# Designing a minibinder for phosphatidylethanolamine-binding protein

The target is a phosphatidylethanolamine-binding protein. The site of interest is made mostly of loops, with a few residues on strands, and it mixes aromatic rings and prolines with polar and charged groups.

Target sequence: MNLTSNAFADKELIPPQYTCDGENYSPPLKIEKVPENAESLALIADDPDAPNGTFVHWVRYNMPSDKREIPERTPTIPQLADKSLQGKNSFGKIGYGGPCPPSGTHRYFFKLYALDTSLDLNPDATTKKELENAMRGHILSEAELVGLYSH

The starting binder has 82 residues: MLFDDDPERLRPALRAFLEELERRGPDLTPEEFFRLVRRIFRRYGVRSTPRYANYFYQYYAYEGLAALLRFLRELIRRLARR

This is the structural model for those sequences.
Amino acid sequence: MNLTSNAFADKELIPPQYTCDGENYSPPLKIEKVPENAESLALIADDPDAPNGTFVHWVRYNMPSDKREIPERTPTIPQLADKSLQGKNSFGKIGYGGPCPPSGTHRYFFKLYALDTSLDLNPDATTKKELENAMRGHILSEAELVGLYSH
Amino acid sequence: MLFDDDPERLRPALRAFLEELERRGPDLTPEEFFRLVRRIFRRYGVRSTPRYANYFYQYYAYEGLAALLRFLRELIRRLARR
Repeated sequence: MNLTSNAFADKELIPPQYTCDGENYSPPLKIEKVPENAESLALIADDPDAPNGTFVHWVRYNMPSDKREIPERTPTIPQLADKSLQGKNSFGKIGYGGPCPPSGTHRYFFKLYALDTSLDLNPDATTKKELENAMRGHILSEAELVGLYSH
Repeated sequence: MLFDDDPERLRPALRAFLEELERRGPDLTPEEFFRLVRRIFRRYGVRSTPRYANYFYQYYAYEGLAALLRFLRELIRRLARR
């Protein structure tokens, strides 16, 4: 399984429009080589370089397993048109919140999971922790895209 | 630049924000934090309010309240020298 973006290459800079220095909306993503037995997809974007623990930028789950593209500017609402759901990020908000590191260059990990099940999670009560707990034992494949950002 | 708003607007907004954080900082929820920045910075006509709210909240989350307070004091001093 592969996760890429037309907006930035792996381990390259995230364009400012996807950060607090611009309009701060989600980047476009491409999904390839999903396992045929996948029932759903989940996505977590986070920054492990935070000194007080990982800062979570995006929590999304129950994406259709046939999804191949995530367009830019995903709405920051609990339920999306494809019936996928979004949890709370570390800003305390639903959906994507972009990079805004206090200093230096940080790594932003977009992690895609192919699952053998859909998840019964309420968006209003779902953070990265609840999603990871629910995925345990259900992960068929993983993919990663790393973006960098500094001001 | 991250702090490139008019210093005559930005300095009083930062002072007011610093004072509120000193009084209420430990008791603010994330939503209250963002609302506080919006209220204060818009009152002083600061145009980059959403960017400052995101920056200060991540600073607080990454470095803690005491570090954010020290950063704000130093930033105010720097802007006063201009």

None of these binders has been made or tested, so structures and outcomes alike are computed predictions.

The binder meets the site mainly through helix 3, which runs from target Cys20 and Asp21, past target Phe91 and Cys100, to target Phe55, Pro102 and His106. Each trial applies one or more swaps to the best design so far and is compared with it.

## Trial 1: R51K, N54V and Y62G

With R51K, N54V and Y62G, this is likely a far poorer binder than the starting design. All three sit on helix 3. Binder Arg51 originally lies against target Cys20 and Asp21, binder Asn54 against target Cys20 and Cys100, and binder Tyr62 hydrogen-bonds to target Asp47. The variant has no reliable predicted placement, so contacts cannot assign the blame.

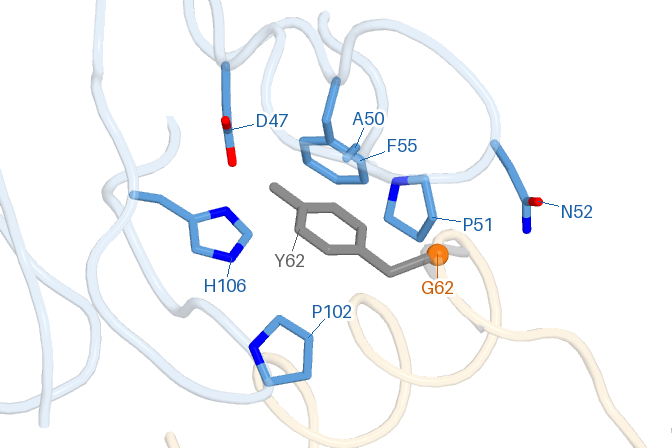
Y62G, overlaid on the earlier design's pose, with the old side chain gray, the new residue orange and target residues including Asp47, Phe55 and His106 blue. These views use one predicted model apiece and draw its polar contacts as dashes; only those that persist from model to model count as bonds in the text.

## Trial 2: Y62L

With Y62L, affinity for the target will probably stay put. Leucine keeps the tyrosine's contacts with target Ala50, Phe55 and Pro102, but gives up target Pro51, His106 and the hydrogen bond to Asp47. Meanwhile, binder Arg51 gains a salt bridge to target Asp21, and binder Glu63 settles against target Pro102. Those gains and the remaining nonpolar packing may offset the losses. The starting design stays.

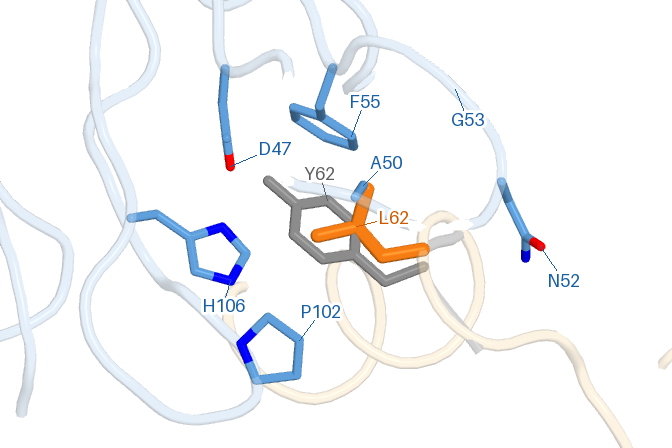
Y62L among target Asp47, Ala50, Phe55 and Pro102.

## Trial 3: Y57F

The Y57F variant is a keeper, predicted to bind the target better. This helix 3 ring still rests on target Phe55 and Phe91, but loses its hydrogen bond to the backbone of target Ser90. A hydroxyl must shed water to enter an interface, and perhaps this bond does not repay that cost. Y57F is carried forward.

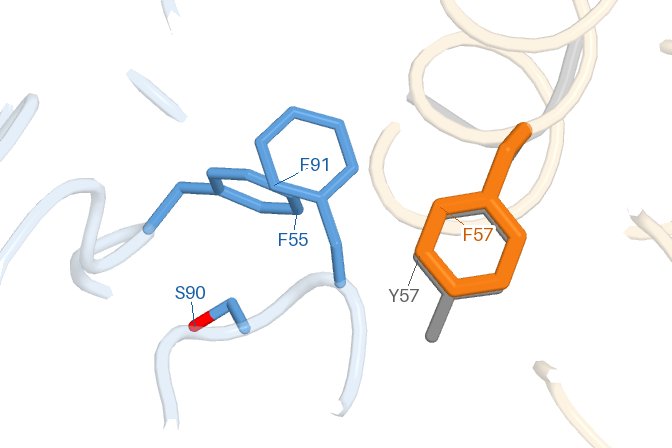
Y57F beside target Phe55, Ser90 and Phe91.

## Trial 4: Y62G

When Y62G is applied alone, binding is expected to weaken. Glycine retains the backbone hydrogen bond to target Asn52, but all the side-chain contacts vanish. New contacts from binder Gln58 to target Pro102 and binder Glu63 to target Pro51 apparently fall short of compensating. Since leucine is tolerated, position 62 seems to need nonpolar bulk. The swap is dropped.

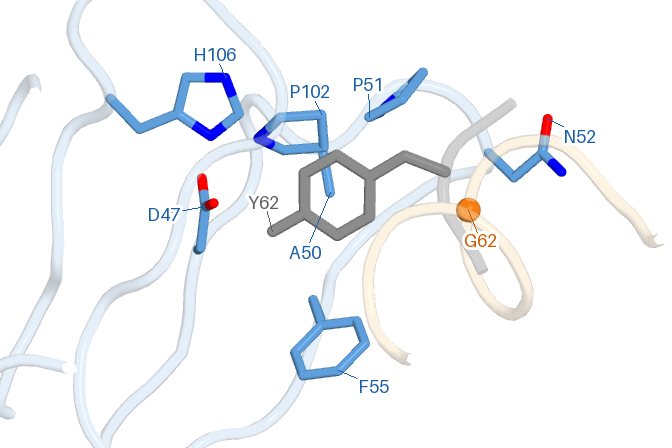
Y62G with target Asp47, Asn52, Phe55, Pro102 and His106.

## Trial 5: L2E, F34V and F57W

The variant with L2E, F34V and F57W probably binds much less strongly. Beforehand, binder Leu2, in a loop, only grazes target Asp21 and His151. Binder Phe34, on helix 2, covers target Phe91 and Lys93, while binder Phe57 meets target Phe55 and Phe91.

No dependable complex emerges for the variant. Valine may be too short, tryptophan too large, or glutamate unwelcome near target Asp21, but these possibilities cannot be separated. None of the swaps is kept.

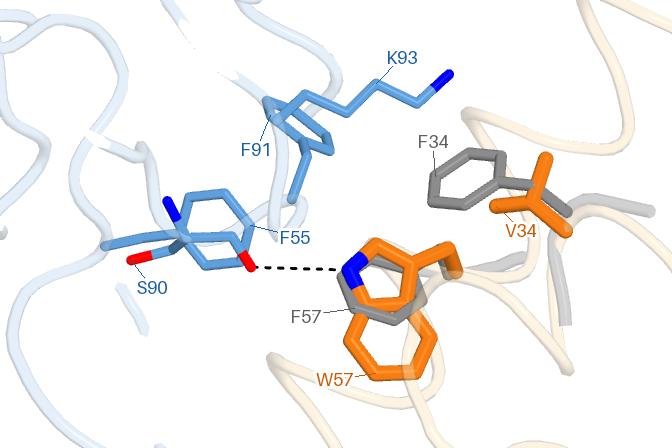
F57W and F34V near target Phe55, Phe91 and Lys93.

## Trial 6: Q58T

Here's what Q58T does to this binder: it raises predicted affinity sharply. Like the glutamine, threonine at this helix 3 position touches target Phe55, Phe91 and Cys100, and it adds a hydrogen bond to the backbone of Cys100. That bond may help, and a shorter side chain also has less freedom to lose on binding. Q58T joins Y57F in the best design so far.

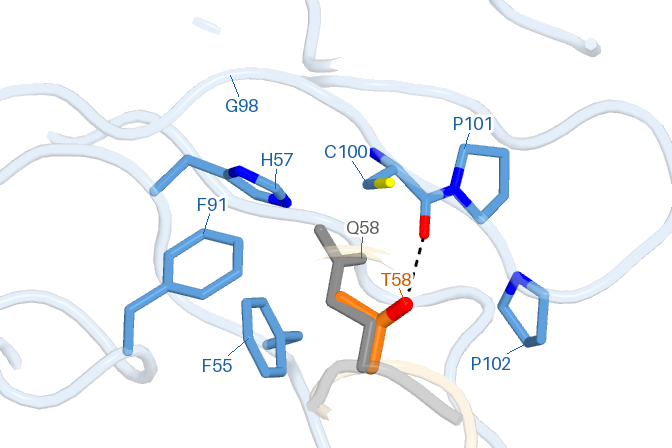
Q58T among target Phe55, Phe91, Cys100 and Pro102.

## Trial 7: F34N, R51L and N54V

F34N, R51L and N54V likely make a much poorer binder than the best design so far. They remove an aromatic ring from target Phe91 and Lys93, a positive charge from beside target Asp21, and a small amide from among target Cys20, Phe91 and Cys100. Any of these losses could matter, and where the variant would sit is uncertain. It is set aside.

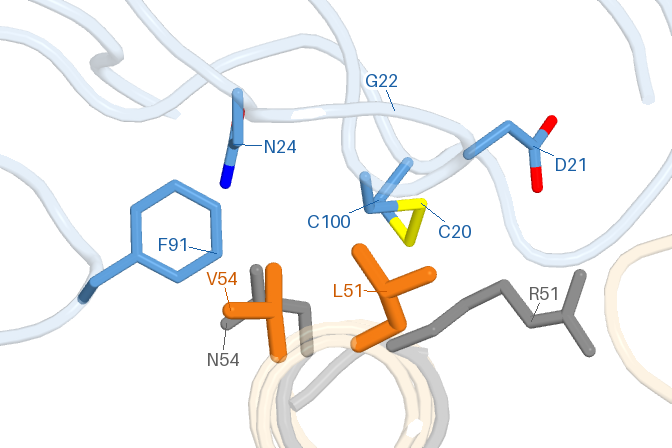
N54V and R51L near target Cys20, Asp21, Phe91 and Cys100.

## Trial 8: N54W, Y55Q and Y59W

With N54W, Y55Q and Y59W, all on helix 3, affinity will probably fall steeply. Binder Trp54 keeps target Cys20 and Phe91 and reaches Lys93 and Gly97, but leaves Cys100. Binder Tyr55 lies against target Cys100, Pro102 and His151 and hydrogen-bonds to the Pro102 backbone, whereas its glutamine replacement only skims the surface.

Binder Trp59 touches target Pro102 as the tyrosine does, and binder Thr58 loses target Phe55. Extra bulk and a missing ring may each disturb the fit. All three swaps are discarded.

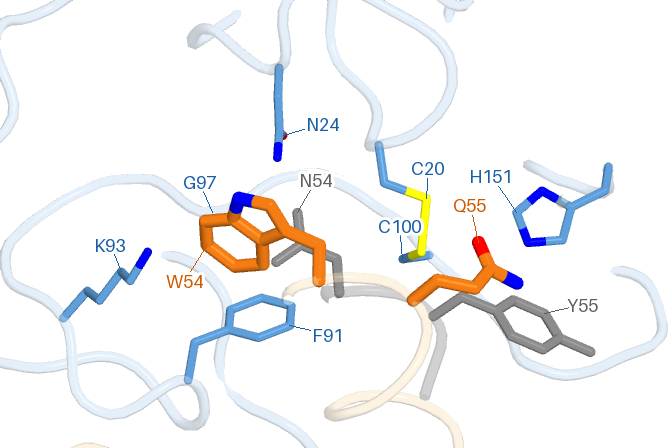
N54W and Y55Q with target Cys20, Phe91, Lys93, Cys100 and His151.

## Trial 9: S48R, Y62F and E63Y

The variant with S48R, Y62F and E63Y earns its place, with better predicted binding. Binder position 48, in a loop, has no lasting target contact before or after. Binder Phe62 lets go of target Asp47 but stays nestled among target Ala50, Pro51, Phe55, Pro102 and His106. Next door, where binder Glu63 hardly reaches the target, Tyr63 rests on target Pro51 and Pro102 and hydrogen-bonds to Ser103.

Elsewhere, binder Arg51 gains a salt bridge to target Asp21, and binder Ala61 a backbone hydrogen bond to target Asn52. Binder Thr58 picks up target Pro102 while losing target Phe55, Phe91 and its bond to Cys100.

Aromatic rings pair well with prolines, so Tyr63 is a plausible contributor, though its effect is not isolated. All three swaps are carried forward.

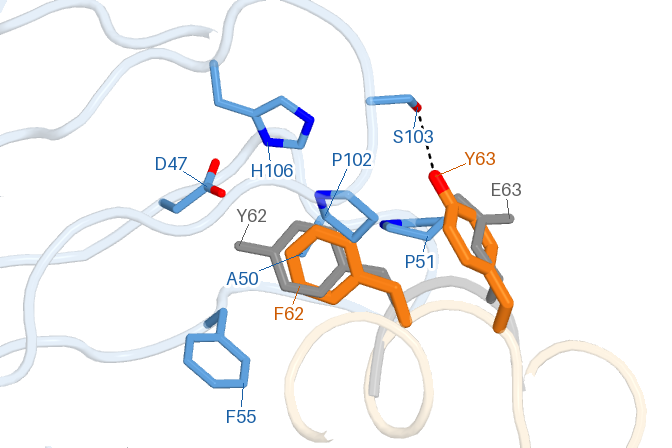
Y62F and E63Y beside target Asp47, Pro51, Pro102 and Ser103.

## Trial 10: D5E, R51K and N54I

When D5E, R51K and N54I are applied, the predicted grip on the target weakens greatly. Binder Asp5 is a loop residue with no regular target partner. Suspicion therefore falls on binder Arg51, paired with target Asp21, and binder Asn54, tucked against target Cys20, Phe91 and Cys100. The variant cannot be placed reliably enough to say more, and it is dropped.

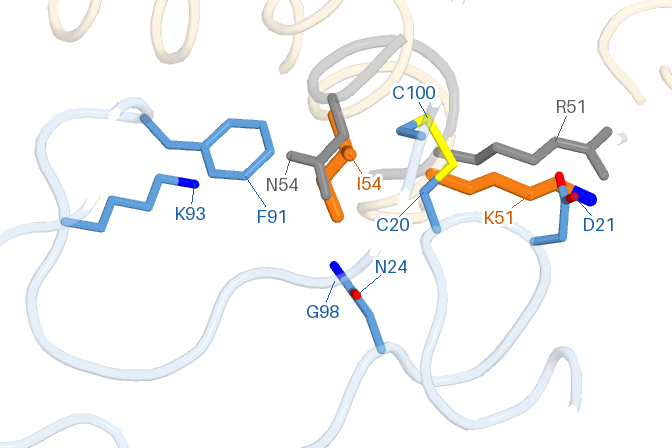
N54I and R51K, overlaid on the earlier design's pose, near target Cys20, Asp21, Phe91 and Cys100.

## Trial 11: R51K, N54I and E74R

The variant with R51K, N54I and E74R probably binds far less strongly. Binder Glu74, on helix 4, makes no consistent contact with the target, and again the variant's bound arrangement is unclear. The swaps shared with the previous trial, R51K and N54I, are the natural suspects. Nothing is carried forward.

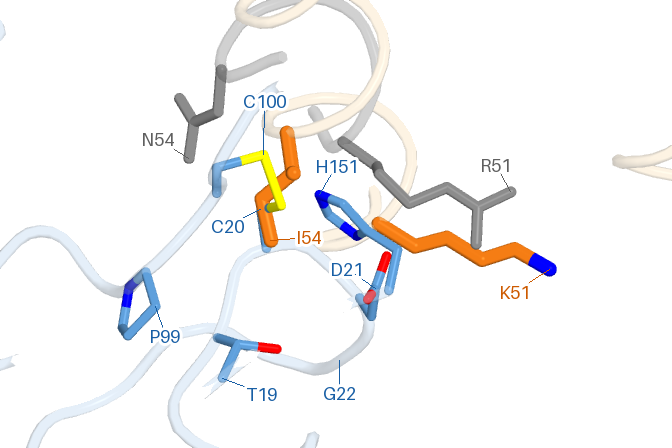
N54I and R51K, overlaid on the earlier design's pose, with target Cys20, Asp21, Cys100 and His151.

## Trial 12: E8R

What E8R does to this binder is leave its predicted affinity about unchanged. Neither glutamate nor arginine at this helix 1 position engages the target steadily, which probably explains why even a charge reversal is tolerated. Binder Glu8 stays.

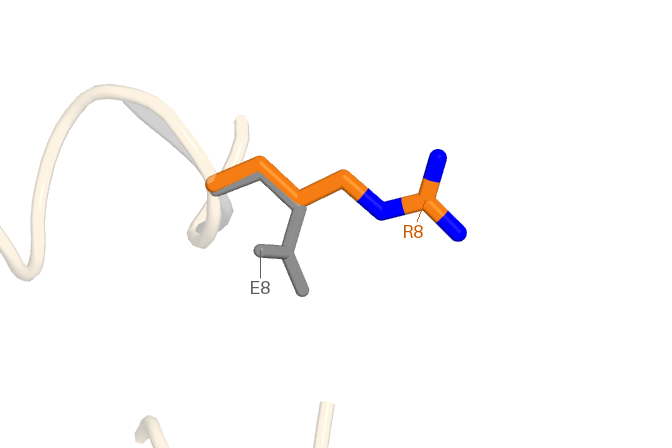
E8R, with no target residue close enough to be drawn.

## Trial 13: N54I

N54I alone likely gives a far poorer binder than the best design so far. Isoleucine touches target Cys20, Phe91 and Cys100 just as asparagine does, so the contacts do not explain the loss. Its branched shape may fit badly, or the amide's polarity may matter. The swap is rejected, and it could by itself account for trials 10 and 11.

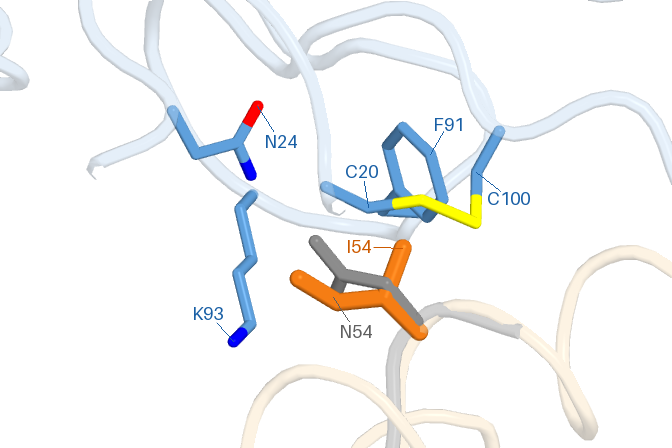
N54I among target Cys20, Asn24, Phe91 and Cys100.

## Trial 14: R51F

With R51F, affinity will probably drop a long way. Binder Arg51 lies along target Cys20 and forms a salt bridge with Asp21, which an uncharged ring cannot do. Losing that pairing is a reasonable explanation, although there is no trustworthy model of the new complex to check. The arginine remains.

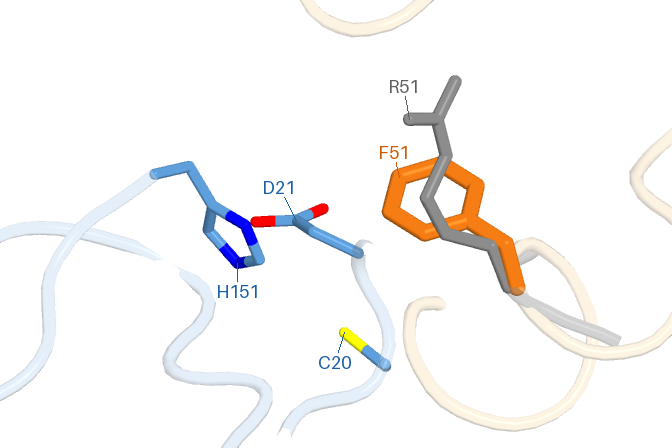
R51F, overlaid on the earlier design's pose, near target Cys20, Asp21 and His151.

## Trial 15: R51K

The R51K variant brings no real gain or loss in predicted binding. Lysine preserves both the contact with target Cys20 and the salt bridge to Asp21, although binder Asn54 slips off target Cys20. Set beside R51F, this suggests that a flexible, positive side chain is what counts. It also points further toward N54I as the trouble in trials 10 and 11. The design keeps Arg51.

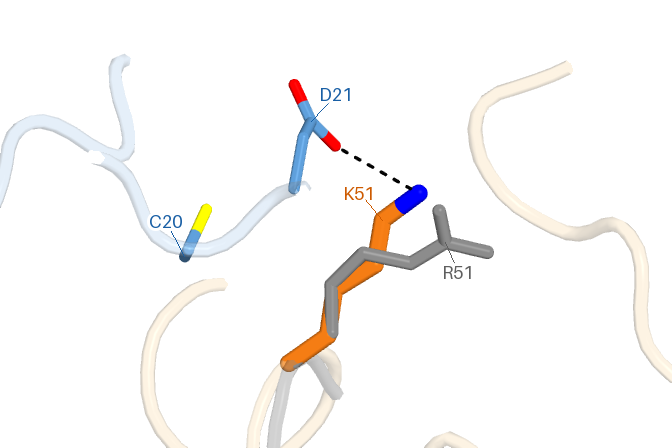
R51K beside target Cys20 and Asp21.

## Trial 16: F34Y, R51L and N54F

When F34Y, R51L and N54F are applied, binding is expected to weaken severely. The swaps add a hydroxyl to the ring facing target Phe91 and Lys93, remove the charge paired with target Asp21, and put a large ring where asparagine meets target Cys20, Phe91 and Cys100. The last two echo earlier setbacks, but with no convincing placement the cause stays open. The variant is dropped.

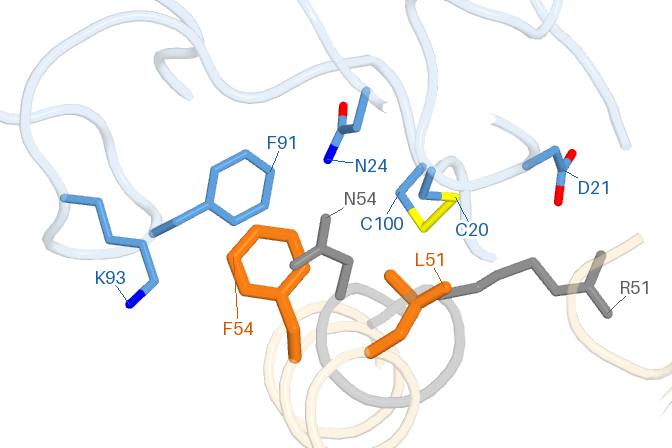
N54F and R51L with target Cys20, Asp21, Phe91 and Cys100.

## Trial 17: L2F, V37A and N54I

The variant with L2F, V37A and N54I probably binds much more weakly. In the best design so far, binder Leu2 rests on target His151, while binder Val37, on helix 2, has no stable target contact. The new contacts cannot be modelled with confidence. N54I is damaging enough alone that little can be inferred about its companions, and none is kept.

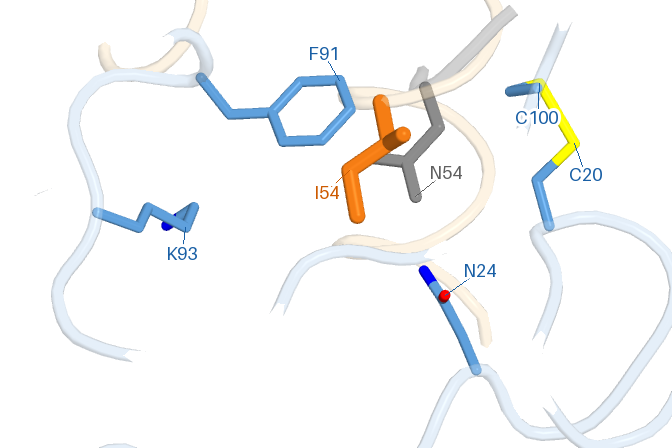
N54I near target Cys20, Asn24, Phe91, Lys93 and Cys100.

## The final design

The best design overall comes from trial 9. It carries S48R, Y57F, Q58T, Y62F and E63Y, has a confidently modelled interface, and is predicted to bind far better than the start.

Final sequence: MLFDDDPERLRPALRAFLEELERRGPDLTPEEFFRLVRRIFRRYGVRRTPRYANYFFTYYAFYGLAALLRFLRELIRRLARR

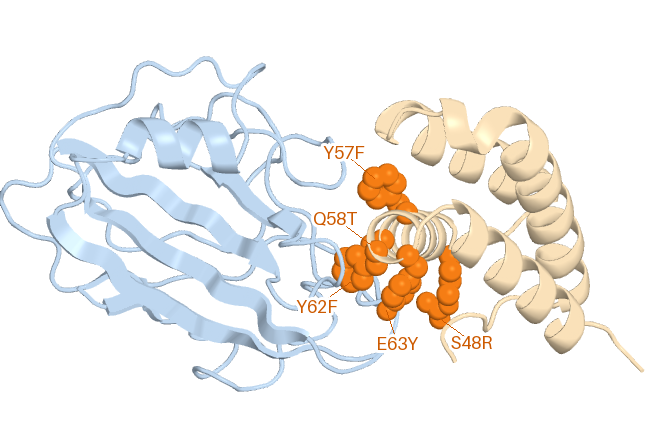
The whole final complex, with the target pale blue, the binder pale orange and side chains that differ from the start as orange spheres.

## What this target wants from a binder

The predictions favor an interface carried by helix 3, polar at one end and largely aromatic thereafter. At the polar end, they favor arginine or lysine at binder position 51, facing target Asp21, and asparagine at binder position 54, against target Cys20, Phe91 and Cys100.

Further along, they prefer phenylalanine to tyrosine at binder position 57, against target Phe55 and Phe91, and strongly prefer threonine to glutamine at binder position 58. Binder position 62 appears to need nonpolar bulk more than a hydrogen bond to target Asp47. The favored design also surrounds target Pro102 with binder Tyr55, Tyr59 and Tyr63, and lays binder Phe34 on target Phe91 and Lys93, though none of these positions is varied alone.

The swaps to avoid, on these predictions, are those that remove the positive charge at binder position 51, put a hydrophobic side chain at 54, or strip position 62 down to glycine.